Substitutions in a minibinder against a PqqD family chaperone

The binder covers an exposed stretch of beta sheet, along with the side of a neighboring helix, on a PqqD family peptide modification chaperone from Actinomycetes. All structures and binding effects here are predicted, and none has been measured.

Target sequence: MRLRDGVHAILTDTAGALLDERSGRWTHLSGTAAVALRLLLSTEERRQAIEEFAGRFAVPREQAEQDLLAVERGLTDRGLLAAPRRRGRRWWR

Starting binder, 65 residues: SISLERLKEILEKLEEIYEDNINDEDFDWEKYFFVDEDEEFPASVLRAIIEILKEYIEEEEKEED

Predicted complex (target, then binder):
Amino acid sequence: MRLRDGVHAILTDTAGALLDERSGRWTHLSGTAAVALRLLLSTEERRQAIEEFAGRFAVPREQAEQDLLAVERGLTDRGLLAAPRRRGRRWWR
Amino acid sequence: SISLERLKEILEKLEEIYEDNINDEDFDWEKYFFVDEDEEFPASVLRAIIEILKEYIEEEEKEED
Repeated sequence: MRLRDGVHAILTDTAGALLDERSGRWTHLSGTAAVALRLLLSTEERRQAIEEFAGRFAVPREQAEQDLLAVERGLTDRGLLAAPRRRGRRWWR
Repeated sequence: SISLERLKEILEKLEEIYEDNINDEDFDWEKYFFVDEDEEFPASVLRAIIEILKEYIEEEEKEED
């Protein structure tokens, strides 16, 4: 997962803020959402991010996966993520 | 990516926006900030962002020393 060019993450131990320079708008992330984003940005594999999140917050792996997906969806809805590459039928070639 | 000097300038502007508009019930906060649908007090979102920037800047200045 990657942020779109022009989006800046300002992350502390307990919270986060995202600045979108294109729109000039901010997004606030509190509590576990900021930790989830830090893991999604810093971890090479999503499975590892899920396991680290689950361990840190003592929740089942399935709940951790849903929490990370919810953060990713929220960022997608705000247009803050880089577009995925290769979509649809062409990706398996 | 974003420089510490630019962040400090942004923080100063955000504090002005907050102080100037905290009592303006008609201020359009959503023009400047994504506000979640369940957020009842959008000015508190700006305050939270301001506090995050202050904390981040303080931590970055310690690491540069």

Initially, the binder's two helices rest on the sheet around target Ile10, Ala17 and Trp26. A short binder strand runs along the sheet's edge, where its Tyr32 and Phe34 form backbone hydrogen bonds with target Trp26. Each design is compared with the parent, meaning the best design so far.

I2P with K31D is predicted to bind more loosely than the parent. Proline keeps the isoleucine's contact with target His8, and binder position 31 still only grazes the area around target Arg25. The contacts do not explain the loss.

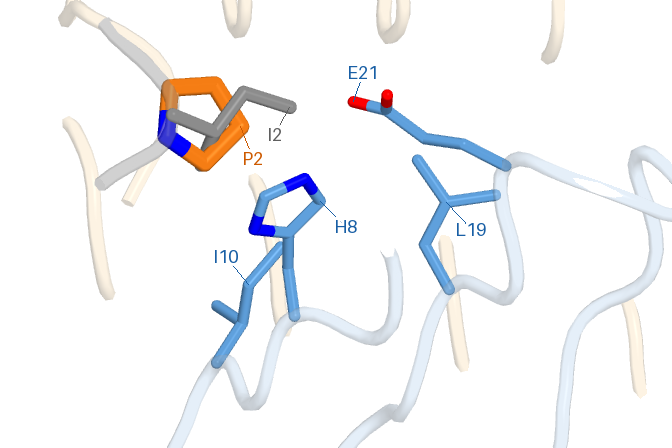
I2P is shown with the old side chain gray, the new one orange, and target His8, Ile10, Leu19 and Glu21 blue. Here and below, any dashes link polar atoms that lie close in one sampled model; some don't hold up in repeat predictions, and the text doesn't count them.

Y32R, F33L and D36E together seem to hurt predicted binding badly. The new arginine sits near target Arg25, where like charges may repel, and backbone pairing with target Trp26 disappears. Binder Leu33 also loses the phenylalanine's packing against Trp26, while Glu36 loses the salt bridge to target Arg78.

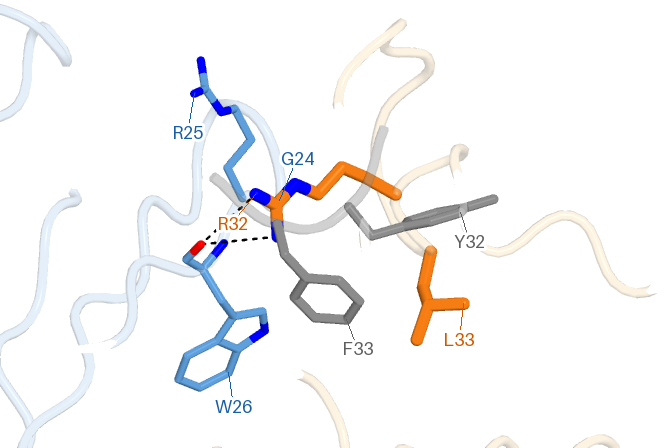
Y32R and F33L are shown beside target Gly24, Arg25 and Trp26.

With L7I and F33W present, the binder's hold is expected to loosen. The two positions keep their respective target partners, Ile10 and Trp26, but binder Ile49 leaves target His28. The altered shapes may change how the helices sit.

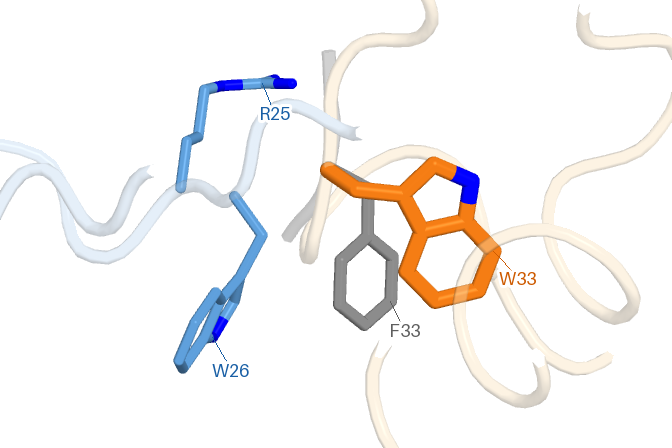
F33W is shown beside target Arg25 and Trp26.

I2Q with Y32E renders the binder far less potent in the prediction. The old residues touch target His8 and pair with target Trp26, but the variant has no reliable placement, so its contacts cannot be interpreted.

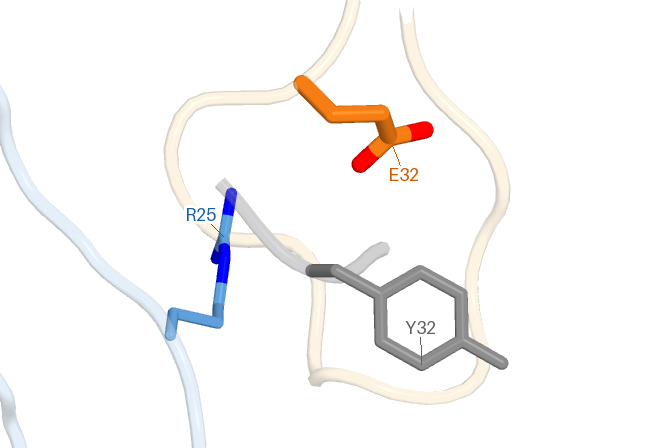
Y32E is laid onto the parent's pose near target Arg25.

Predicted binding after F33D and V35F is stronger, and this design becomes the parent. The binder strand shifts register by two residues: Lys31 now pairs with target Trp26, and Asp33 with target Trp26 and His28. Asp33 gives up aromatic packing on Trp26 but forms a salt bridge to target Arg78.

Where binder Val35 has no lasting contact, Phe35 nestles among target Thr27, Leu29, Ala33, Val71, Gly74, Leu75 and Arg78, and pairs with the His28 backbone. A phenyl ring plausibly suits this largely nonpolar pocket between sheet and helices, though neither substitution is tested alone.

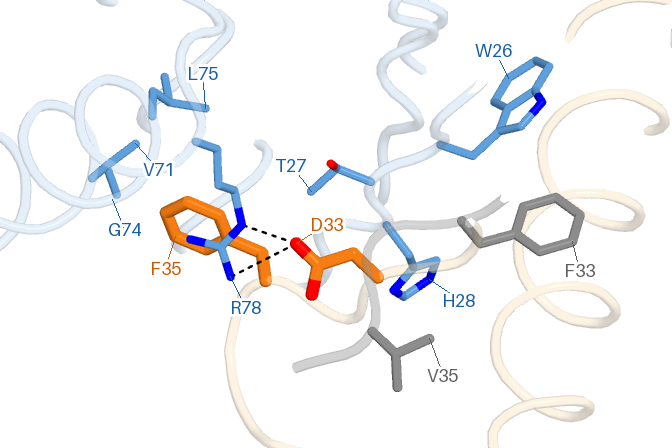
V35F and F33D are shown with target Trp26, His28, Val71, Leu75 and Arg78, with the old binder laid onto the new pose.

Y32A with F34S is computed to bind much more loosely than the parent. Rings that lie against target Trp26 and His28 become small side chains that hardly reach them, and binder Ile10 and Leu53 also lose Trp26. Reduced burial is a likely cause.

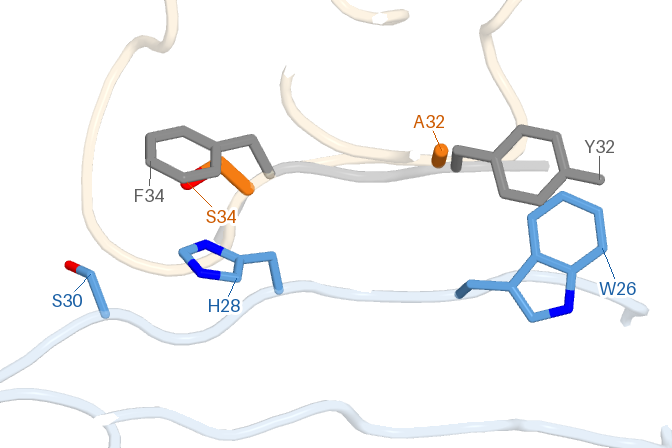
F34S and Y32A are shown with target Trp26, His28 and Ser30.

D33Q with D36N seems to hurt modelled binding severely. Binder Gln33 loses the salt bridge to target Arg78, and position 36 trades target Ser30 for His28. Binder Phe35 now pairs with target Trp26, suggesting that the strand has slipped out of the parent's register.

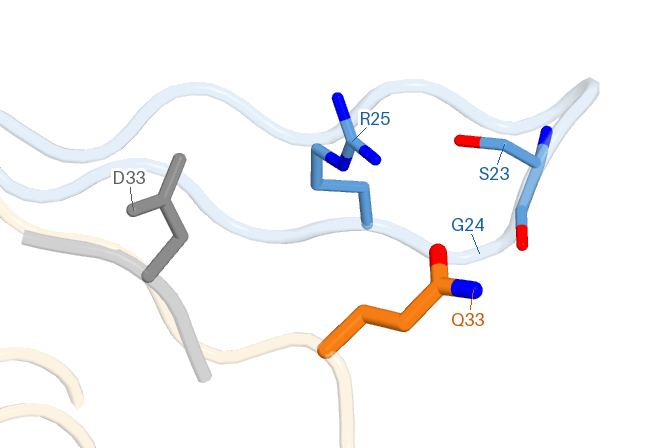
D33Q is shown near target Ser23, Gly24 and Arg25, with the old binder laid onto the new pose.

With I52V present, the binder's hold is expected to tighten, and the substitution is carried forward. Valine keeps the packing on target Ala15, Gly16 and Ala17 but drops His28. Binder Glu55 gains a hydrogen bond to target Thr14, and binder Asp36 settles against target Ser30. A side chain one carbon smaller may let the helix seat better on this flat patch.

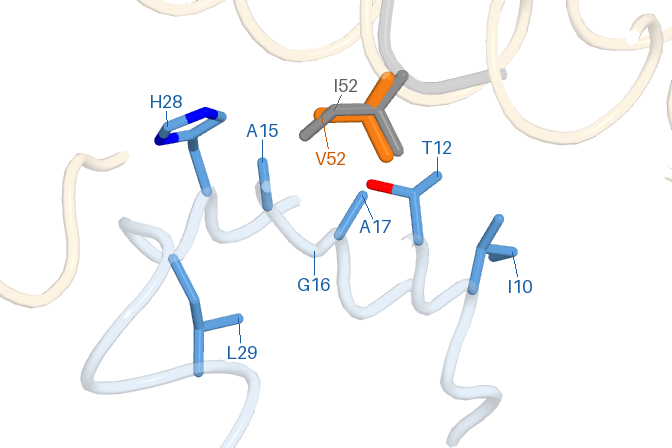
I52V is shown with target Ala15, Gly16, Ala17 and His28.

F35Y with D36Y renders the binder much less potent in the model. Binder Tyr35 keeps the backbone pairing with target His28 but, of the pocket residues, packs only against Arg78. Its hydroxyl may be hard to bury. Binder Tyr36 also exchanges the hydrogen bonds to target Ser30 for contact with His28.

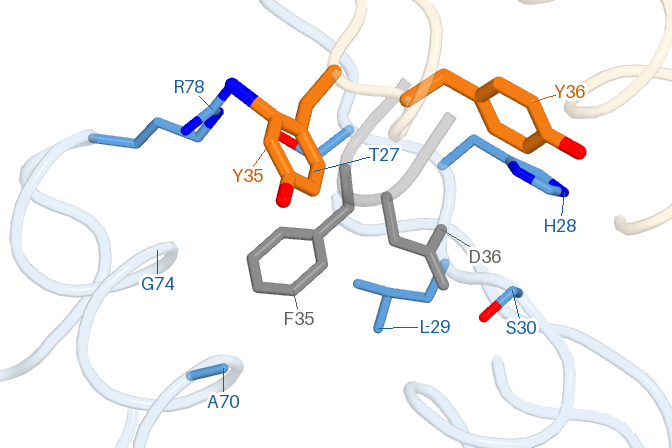
F35Y and D36Y are shown with target His28, Leu29, Ser30 and Arg78.

Predicted binding after E30N, F35T and I49V is far weaker. Binder Asn30 and Val49 preserve their predecessors' contacts, but Thr35 reaches only target Leu29 in the pocket, and binder Asp36 loses target Ser30. An underfilled pocket is a plausible cause, though it is not isolated.

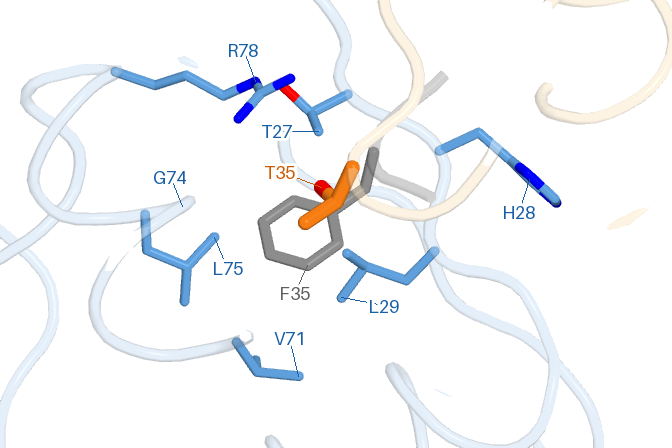
F35T is shown with target Leu29, Val71, Gly74, Leu75 and Arg78.

The combination I2Q, D36S and Y56L is predicted to bind far more loosely than the parent. It alters residues that contact target His8, Ser30 and Ile10, respectively. No dependable complex emerges, so the cause stays open.

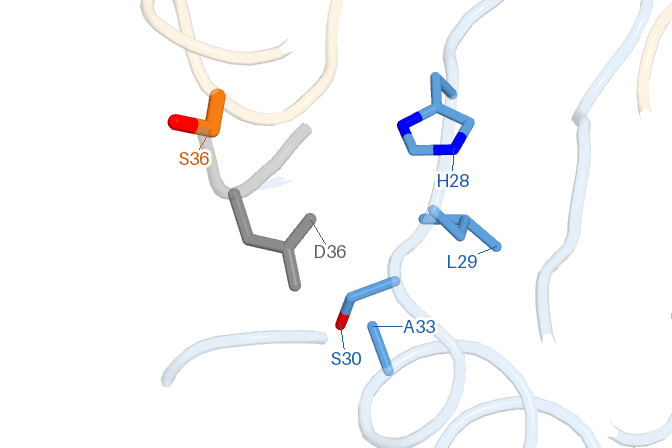
D36S is shown with target His28, Leu29, Ser30 and Ala33.

L53F seems to hurt computed binding. Phenylalanine keeps leucine's contact with target Trp26 and adds target Ile10, yet binder Asp36 loses part of its grip on target Ser30. Extra bulk beneath the helix may disturb the fit farther away.

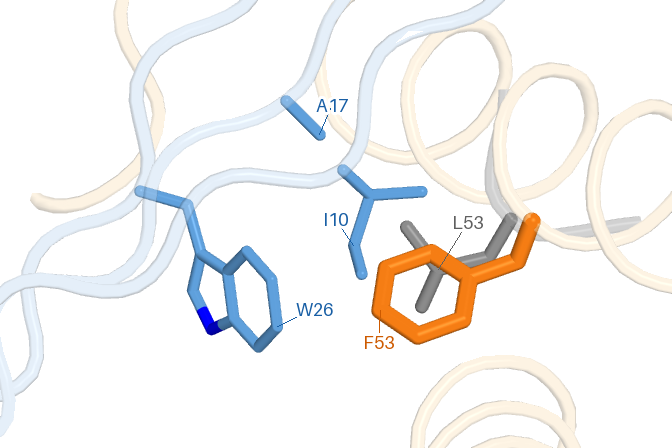
L53F is shown with target Ile10, Ala17 and Trp26.

With E30D and K31E present, the binder's hold is expected to loosen greatly. The two positions lose their backbone hydrogen bonds to target Arg25 and Trp26. Binder Asp33 switches its salt bridge from target Arg78 to Arg25 and stops pairing with His28, which suggests a displaced strand.

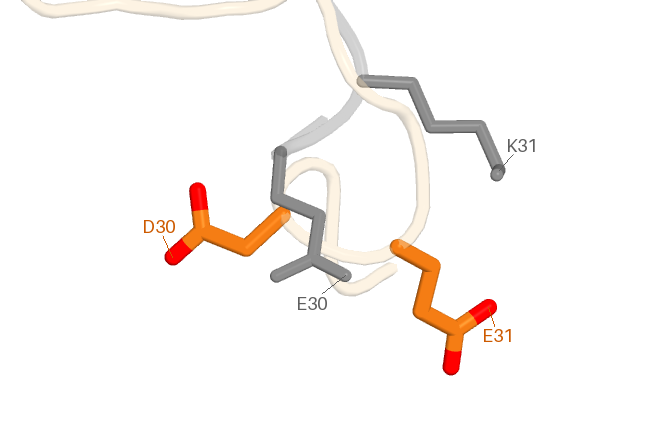
K31E and E30D are shown with the old binder laid onto the new pose and no target residue near enough to draw.

D36T renders the binder far less potent in the prediction. Threonine retains a hydrogen bond to target Ser30 but loses aspartate's packing there and its bond to the backbone. Binder Phe35 also loses target Thr27. A carboxylate may be the better acceptor at this spot, just ahead of a target helix.

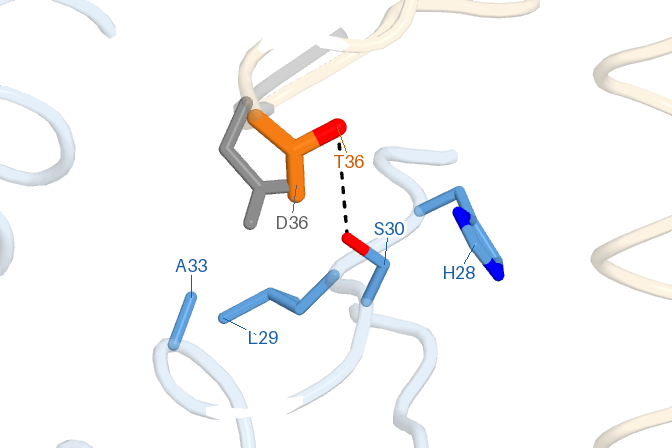
D36T is shown with target His28, Leu29, Ser30 and Ala33.

Modelled binding after E30I, F35Y and I49F is much weaker. In the parent these positions engage target Arg25, the pocket, and target Trp26 and His28. The variant cannot be placed with confidence, so crowding by the larger rings is only a guess.

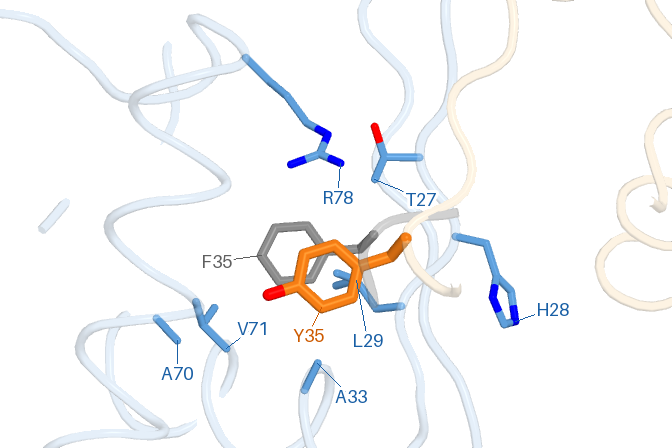
F35Y is shown with target Thr27, Leu29, Ala33, Val71 and Arg78.

K31D is predicted to bind far more loosely than the parent. Position 31 loses its pairing with target Trp26, and binder Asp33 again leaves target His28 for Arg25. Although the lysine's bond is through its backbone, its identity matters, perhaps because aspartate favors strand geometry less or adds charge to an already acidic segment.

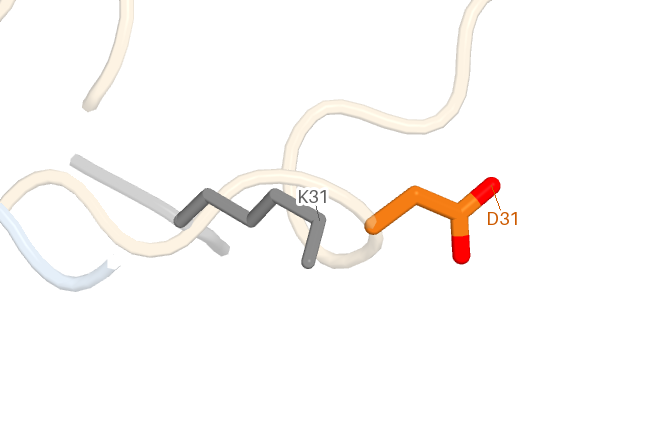
K31D is shown with the old binder laid onto the new pose and no target residue within drawing range.

E30S, F34D and D36E together seem to help predicted binding, making this design the parent. Binder Glu36 keeps the hydrogen bond to the backbone of target Ser30 and reaches Leu29, while binder Asp33 gains packing on target Thr27. There are losses too: binder Ser30 only brushes target Arg25, Asp34 gives up firm contact with target His28 and Arg78, and Glu55 loses its bond to target Thr14.

The longer carboxylate may fit better, but the contacts do not settle the credit. D36E also appears in the much poorer design with Y32R and F33L, so its context may matter.

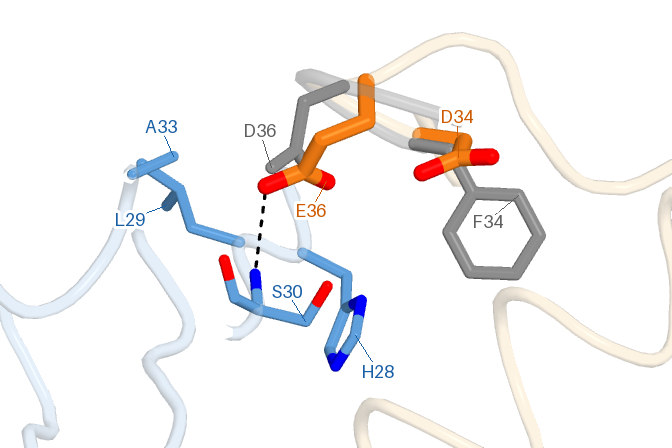
D36E and F34D are shown with target His28, Leu29, Ser30 and Ala33.

With K13E, Y32F and D65Q present, the binder's hold is expected to stay about the same, and the parent is kept. Binder positions 13 and 65 make no lasting contact before or after. Phe32 lies against target Trp26 as tyrosine does, suggesting that the hydroxyl is dispensable.

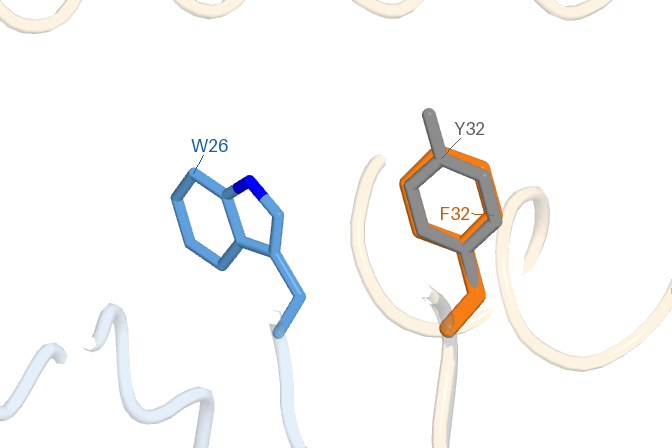
Y32F is shown beside target Trp26.

V45I with E58K renders the binder about equally potent in the model, so the parent stays. Binder position 45 only skims target His28 with either side chain, and position 58 remains off the interface.

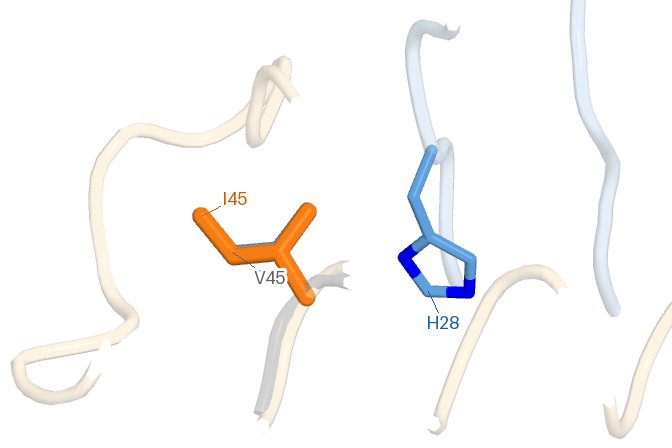
V45I is shown beside target His28.

The best design overall carries E30S, F33D, F34D, V35F, D36E and I52V. It is predicted to bind far better than the start, with a confidently modelled interface.

Final sequence: SISLERLKEILEKLEEIYEDNINDEDFDWSKYDDFEEDEEFPASVLRAIIEVLKEYIEEEEKEED

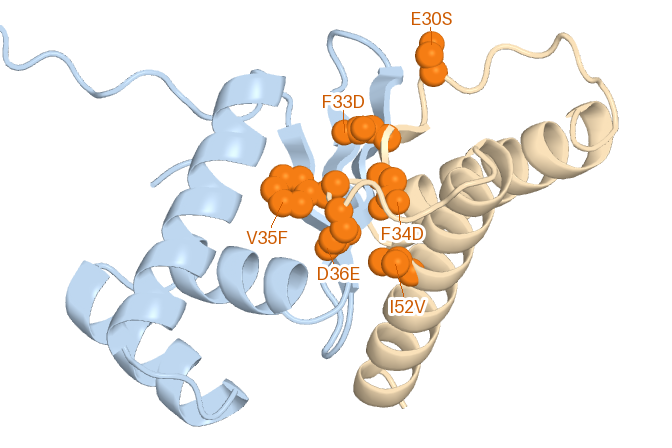
The final complex is shown with the target pale blue, the binder pale orange, and side chains that differ from the start as orange spheres.

For this target, the predictions favor a binder strand whose positions 31, 33 and 35 pair with the backbone of target Trp26 and His28. They prefer lysine at 31, an aromatic ring at 32, aspartate at 33 facing target Arg78, phenylalanine at 35 in the nonpolar pocket, and a carboxylate at 36 beside target Ser30. On the binder's helices, they favor aliphatic side chains over target Trp26, including leucine at 53, and a compact valine at 52 over target Gly16 and Ala17.

The clearest things to avoid, each predicted to weaken binding on its own, are aspartate at binder position 31, threonine at 36 and phenylalanine at 53. Tyrosine or threonine at 35 also looks unfavorable, although that evidence comes only from combined substitutions.